User: A phenylalanine in a loop marks this site on the ligand binding domain-containing AsnC/Lrp transcription regulator from Thermofilaceae. The binder is a nanobody.

Target: MVKGYILVITKPGKEYEVAREILKMPFVDDVDVTYGLWDLVVRVNAPSFPELDKVIMTIRSLKDIEQTATLVSQEPGA

Starting nanobody: QVQLVESGGGLVQPGGSLRLSCAASGFTLEDHAINWVRQPPGKGLEWVSGISGNSILITYADSVEGRFTIIRDNDKKMVYLQMTSLKTEDTAVYYCARYPIYSSRFNPNHEGQGTQVTVSS

How are swaps compared?

Reply: Structures and binding effects alike come from predicted complexes, not measurements. Each round alters the reference, the best nanobody so far. Numbering runs sequentially along each chain, without an antibody scheme.

Initially, binder Trp47 and Thr59 rest against that phenylalanine, target Phe27. Binder Ala33 and Gly53 form backbone hydrogen bonds with target Lys24, while binder Ser103 and Arg105 engage the target's acidic Asp29 and Asp30 patch.

User: What do L57S, T59N and Y102W do?

Reply: Predicted affinity decreases sharply, and no reliable complex emerges. In CDR2, Leu57 normally covers target Pro26, Val55 and Thr58, and Thr59 meets target Phe27. More polar replacements may suit that surface poorly, though the bulkier tryptophan in CDR3 could also contribute.

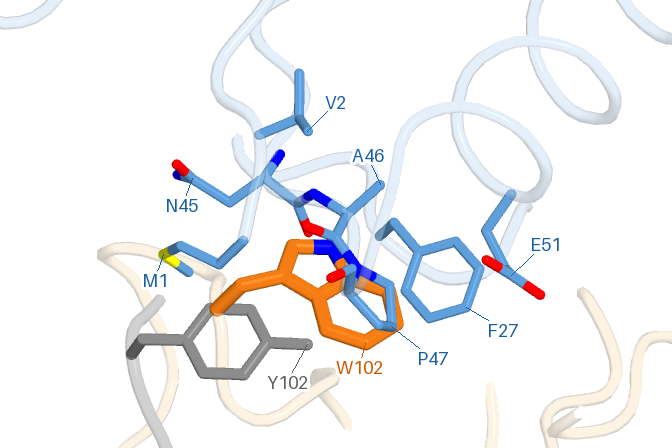
Y102W is overlaid on the earlier pose, old side chain gray and new orange, with target residues including Met1, Phe27 and Asn45 in blue. In every panel, a dashed line is a polar contact in that particular model; the text follows the consensus of the predictions, so the two can differ.

User: And G50V with S104Y?

Reply: Predicted binding is much weaker, with no dependable placement. Binder Gly50 only grazes target Pro26, as binder Ser104 does target Asp29, so either position may lack room for a larger residue.

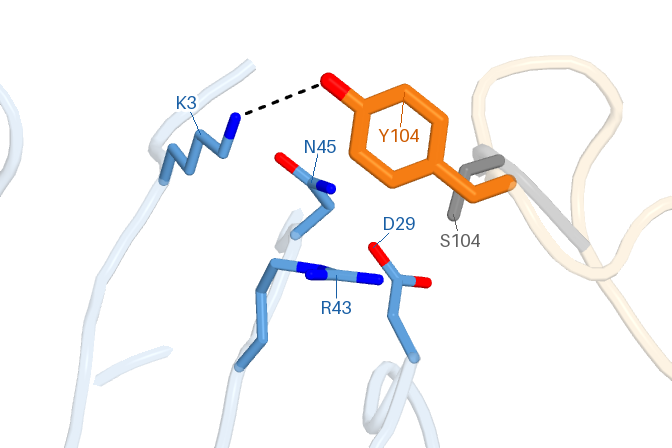
S104Y is shown with target Lys3, Asp29, Arg43 and Asn45.

User: How about I34M and Y102F?

Reply: Predicted binding is improved, making this the reference. Binder Phe102 keeps tyrosine's contacts with target Met1, Asn45, Ala46 and Pro47 and adds target Phe27. Dropping the hydroxyl may suit this largely nonpolar patch. Binder residue 34 makes no consistent contact either way, but could act indirectly.

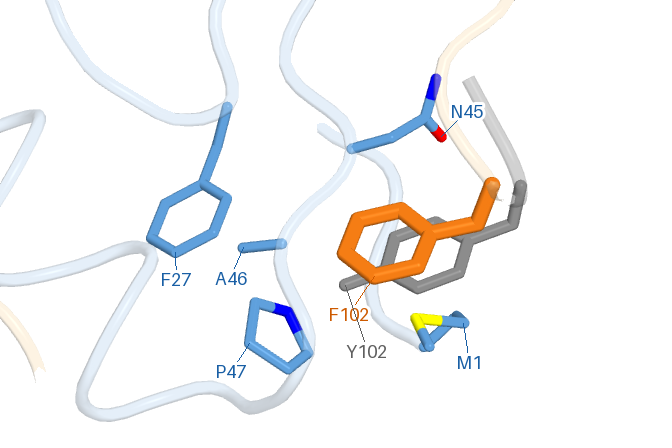
Y102F appears with target Met1, Phe27, Asn45, Ala46 and Pro47.

User: What follows from P100V, F102G and N107D?

Reply: Predicted affinity increases, and all three CDR3 swaps carry forward. Val100 presses against target Phe27, which proline only brushes. Gly102 gives up the ring's packing, and residue 107 stays off the target.

Elsewhere, binder Trp47 gains contact with target Glu51, and binder Thr59 gains hydrogen bonds to target Glu51 and Lys54. A more flexible loop may let the whole nanobody settle better, though no single swap can take the credit.

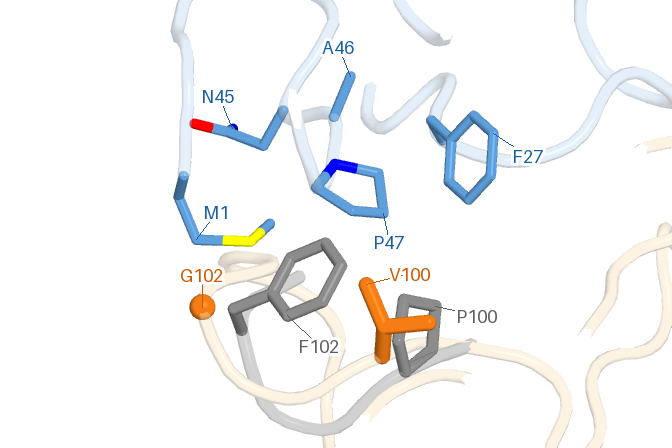
F102G and P100V are shown with target Met1, Phe27, Asn45 and Pro47.

User: What about V100P with G102Y?

Reply: This scores below the reference. Binder Pro100 still meets target Phe27, Tyr102 reaches target Met1, and Asp31 gains a salt bridge to target Lys24. However, binder Trp47, Thr59 and Ser104 lose their respective links to target Glu51, Lys54 and Asp29, which apparently outweighs the gains.

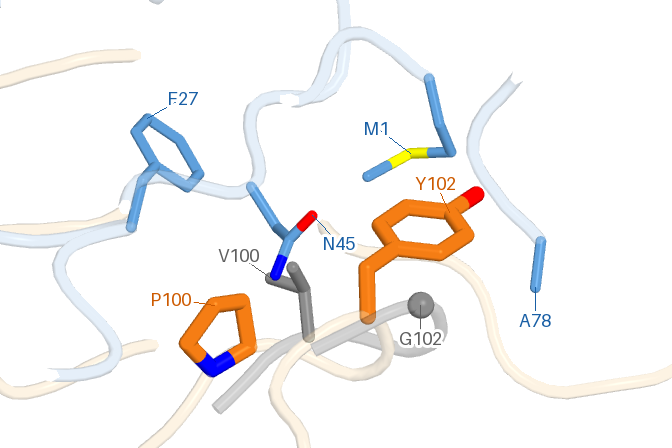
G102Y and V100P appear with target Met1, Phe27 and Asn45.

User: And I101P with D107S?

Reply: Predicted binding is stronger, and this becomes the reference. The contacts don't explain why: binder residue 101 still skims target Met1, residue 107 has no steady partner, and Ser104 loses a backbone hydrogen bond to target Asp29. Proline restricts the backbone and might stabilize a useful loop shape here.

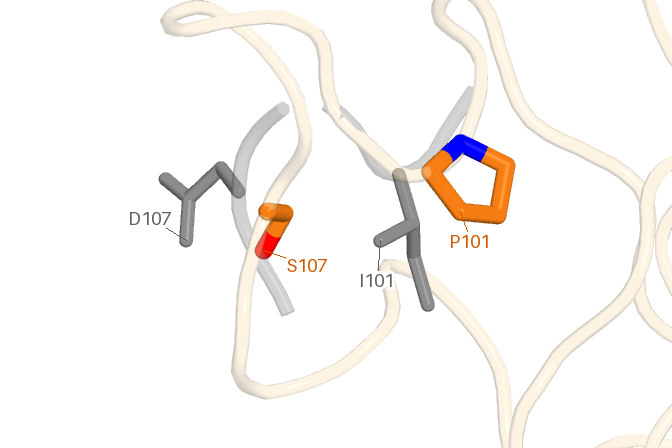
I101P and D107S are shown with no target residue close enough to draw.

User: What happens with G102F and F106S?

Reply: Predicted binding is essentially unchanged, so the reference stays. Binder Phe102 lies against target Met1, Asn45, Ala46 and Pro47, while residue 106 remains without steady contact. Target Asp29 gains hydrogen bonds from binder Ser104 and loses one from binder Arg105. Covering more surface brings no evident net benefit.

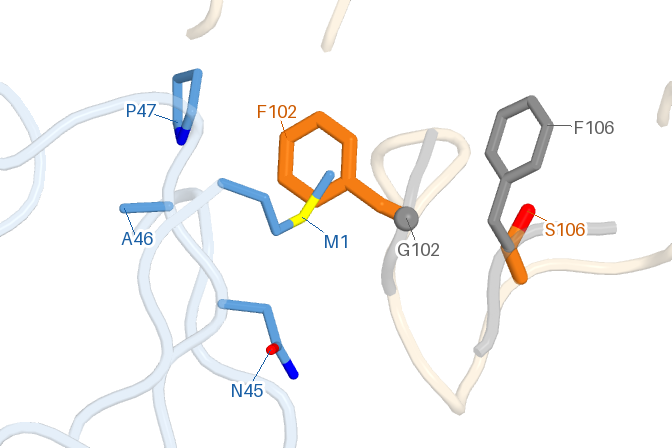
G102F and F106S appear with target Met1, Asn45, Ala46 and Pro47.

User: How do H32Y, V100P and G102F fare?

Reply: They are predicted to diminish binding greatly, leaving the pose uncertain. The swaps enlarge CDR1's His32 beside target Lys24, replace the valine on target Phe27 and add a ring near target Met1. Their effects can't be separated here.

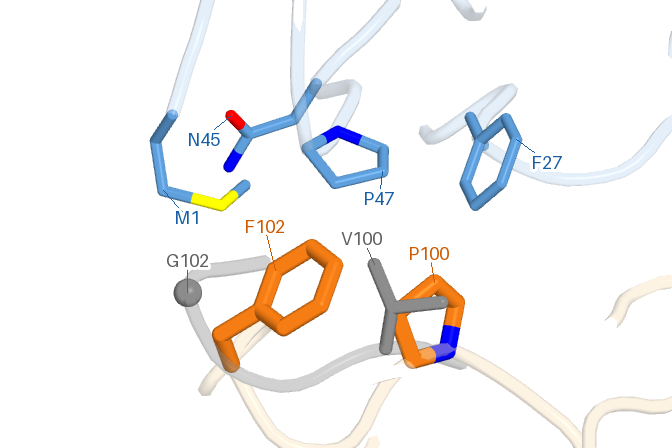
G102F and V100P are drawn with target Met1, Phe27, Asn45 and Pro47.

User: And just V100P with G102F?

Reply: The pair scores far below the reference. Binder Pro100 holds target Phe27, and Phe102 packs widely and forms a backbone hydrogen bond with target Asn45. Yet binder Trp47 and Thr59 lose links to target Glu51, and binder Ile56 leaves target Thr58. Since G102F is tolerated alongside F106S, suspicion falls on the proline.

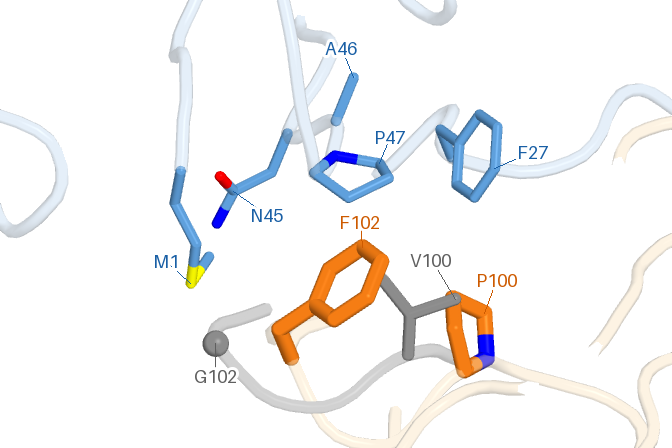
G102F and V100P are shown with target Phe27, Asn45, Ala46 and Pro47.

User: What do H32Y, V100I and F106S give?

Reply: Predicted binding is greatly reduced. Binder Ile100 loses target Phe27, while Tyr32 and Ser106 make only glancing contacts. New interactions appear, including binder Tyr99 on target Phe27, but binder Ala33 loses its bond to target Lys24, and binder Trp47 and Thr59 lose links to target Glu51. This suggests a shifted, poorer fit.

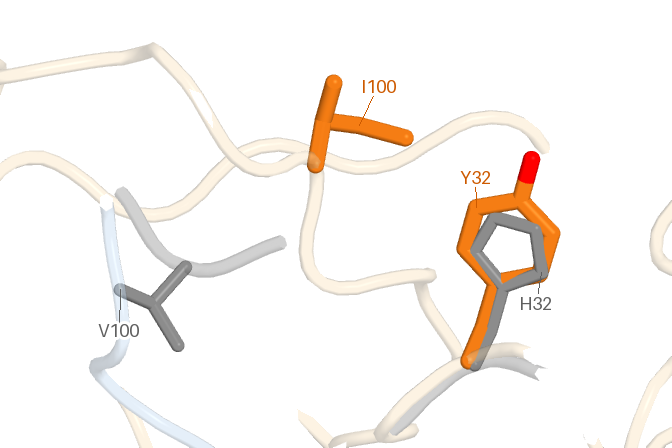
V100I and H32Y are shown with the old binder overlaid on the new pose and no target residue in drawing range.

User: What about H32Y with G102F?

Reply: Predicted affinity decreases steeply, with no trustworthy pose. Binder His32 and Gly102 originally just brush the target. All three rounds containing H32Y fare badly, so tyrosine may fit poorly near target Lys24, although it is never tested alone.

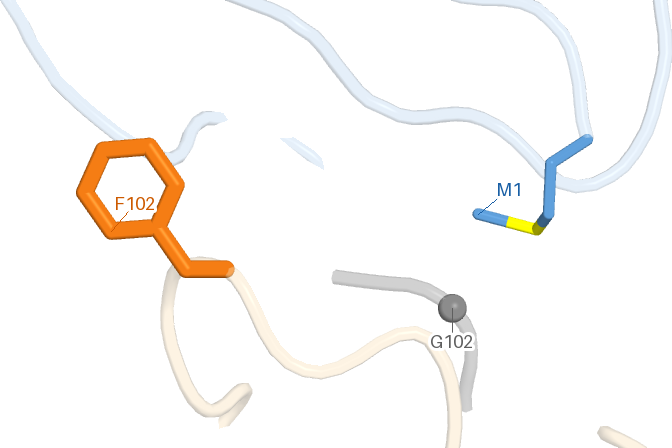
G102F is overlaid on the earlier pose beside target Met1.

User: And Y99N, G102P and S103L?

Reply: Predicted binding is far weaker. Binder Asn99 loses tyrosine's light contacts, Pro102 only skims the surface, and Leu103 trades serine's hydrogen bond to target Asp29 for packing against target Met1. Binder Arg105 also loses its hold on that aspartate. Leucine has no hydroxyl to offer the acidic patch, plausibly part of the cost.

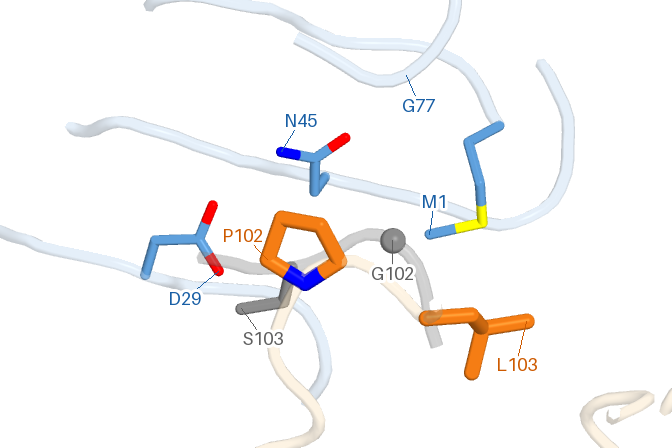
S103L and G102P appear with target Met1, Asp29 and Asn45, the old binder overlaid on the new pose.

User: How does S52Y with S103A do?

Reply: It scores far below the reference and cannot be placed reliably. Binder Ser52 sits close to target Lys24, Met25 and Pro26, where tyrosine may crowd the loop. Binder Ala103 also lacks the hydroxyl that bonds to target Asp29.

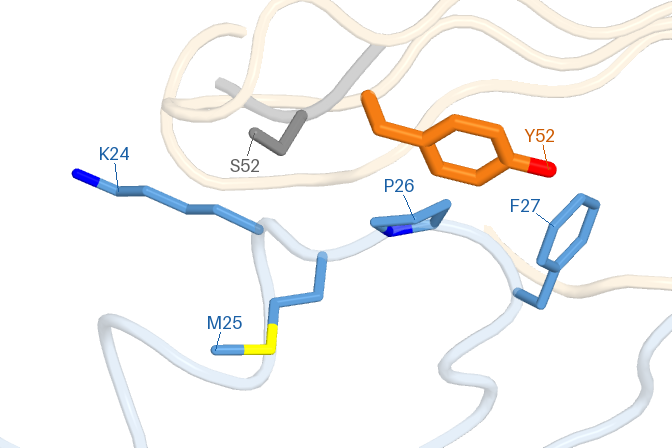
S52Y is shown with target Lys24, Met25, Pro26 and Phe27.

User: What about V100P with F106S?

Reply: Predicted binding is sharply reduced. Binder Pro100 retains contact with target Phe27 and residue 106 still has no steady partner, but Arg105 loses its hydrogen bond to the backbone of target Asp29. Proline may be reshaping CDR3.

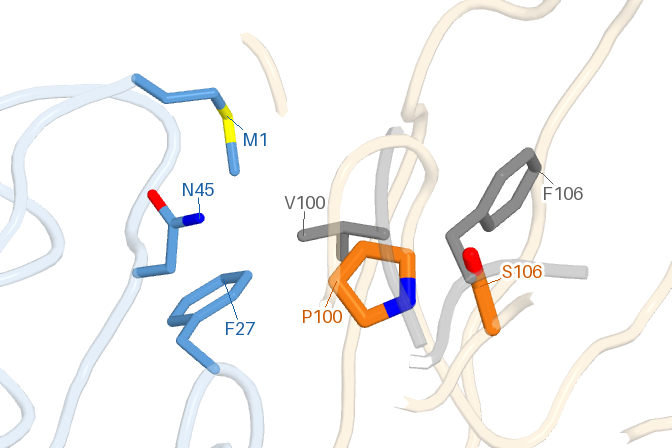
V100P and F106S appear with target Met1, Phe27 and Asn45.

User: And D31W, L57I and G102H?

Reply: These are predicted to diminish binding substantially, and no convincing complex forms. Binder Leu57 nestles among target Pro26, Lys54, Val55 and Thr58, where isoleucine's different branching may fit poorly. The rings replacing binder Asp31 and Gly102, both marginal contacts, could equally be responsible.

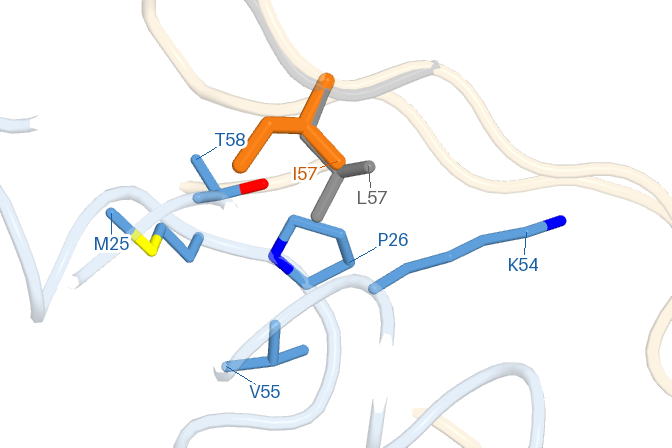
L57I is overlaid on the earlier pose with target Pro26, Lys54, Val55 and Thr58.

User: What comes of N54G with V100P?

Reply: Predicted affinity decreases greatly. Binder residue 54 loses only a faint touch on target Glu21, and Pro100 still meets target Phe27, so contacts explain little. Still, every round that restores this proline scores below its reference.

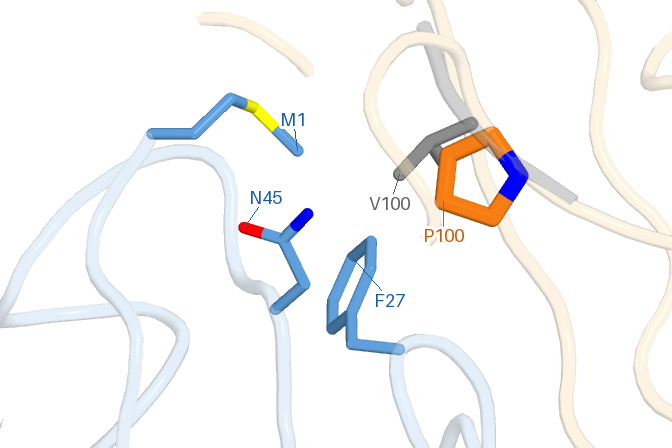
V100P is drawn with target Met1, Phe27 and Asn45.

User: How about A33W and V100W?

Reply: Predicted binding is much weaker, and the placement is uncertain. Binder Ala33 tucks against target Met25 and Pro26 while bonding backbone to backbone with target Lys24. Tryptophan probably prevents so close an approach, and may also overfill valine's place on target Phe27.

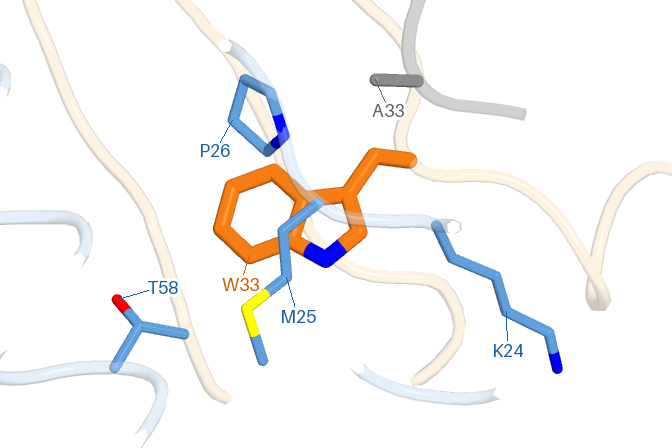
A33W appears with target Lys24, Met25, Pro26 and Thr58.

User: And D31Y, N35E and P101M?

Reply: They score far below the reference, without a reliable pose. All three original binder residues touch the target only lightly, leaving the cause unclear. One possibility is that binder Glu35 buries a charge beside the nonpolar target Pro26 and Phe27.

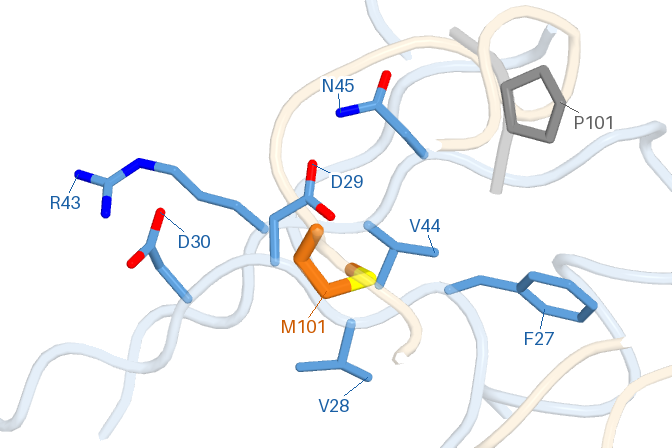
P101M is overlaid on the earlier pose with target Phe27, Asp29, Arg43 and Asn45.

User: What do V100I and S103R do?

Reply: Predicted binding is greatly reduced, again with no dependable complex. Arginine could in principle pair with target Asp29, but may be too long for serine's place. Isoleucine may disturb valine's fit on target Phe27; both rounds containing it fare badly.

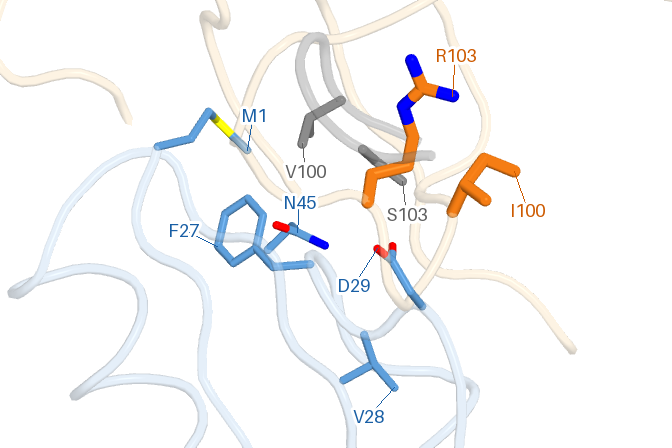
S103R and V100I are overlaid on the earlier pose with target Met1, Phe27 and Asp29.

User: Which design is best overall?

Reply: The reference from round six, carrying I34M, P100V, I101P, Y102G and N107S relative to the start. Its predicted binding is far stronger than the starting nanobody's, with moderate confidence in the modelled interface.

Final nanobody: QVQLVESGGGLVQPGGSLRLSCAASGFTLEDHAMNWVRQPPGKGLEWVSGISGNSILITYADSVEGRFTIIRDNDKKMVYLQMTSLKTEDTAVYYCARYVPGSSRFSPNHEGQGTQVTVSS

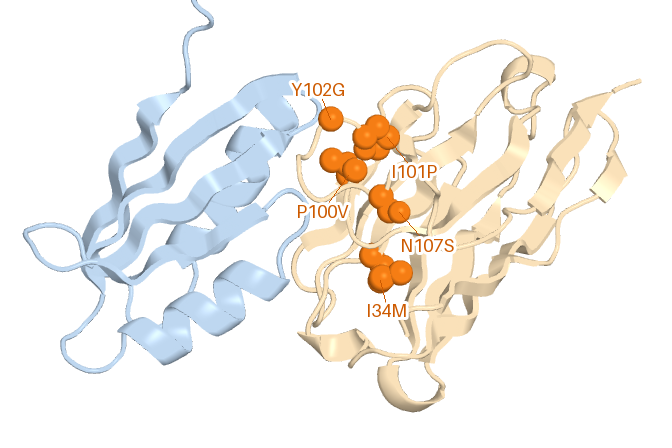
The final complex shows the target in pale blue and the binder in pale orange, with side chains that differ from the start as orange spheres.

User: So what does this target want from a binder?

Reply: The predictions favor close, largely nonpolar packing around target Pro26 and Phe27, supplied by binder Ala33, Trp47, Leu57, Thr59 and Val100. Small binder residues at 33 and 53 allow backbone bonds to target Lys24. Along the target helix, binder Ile56 covers target Thr58, and binder Thr59 hydrogen-bonds to target Glu51 and Lys54. The target's Asp29 and Asp30 suit a short hydroxyl donor and a positive charge, binder Ser103 and Arg105.

In CDR3, the favored run is Val100, Pro101 and Gly102, with no ring needed at 102. The predictions argue against proline or larger residues at binder position 100, added bulk at 32, 33, 50 or 52, and replacing Leu57 or Ser103. Because every round combines swaps, these single-position preferences remain inferences.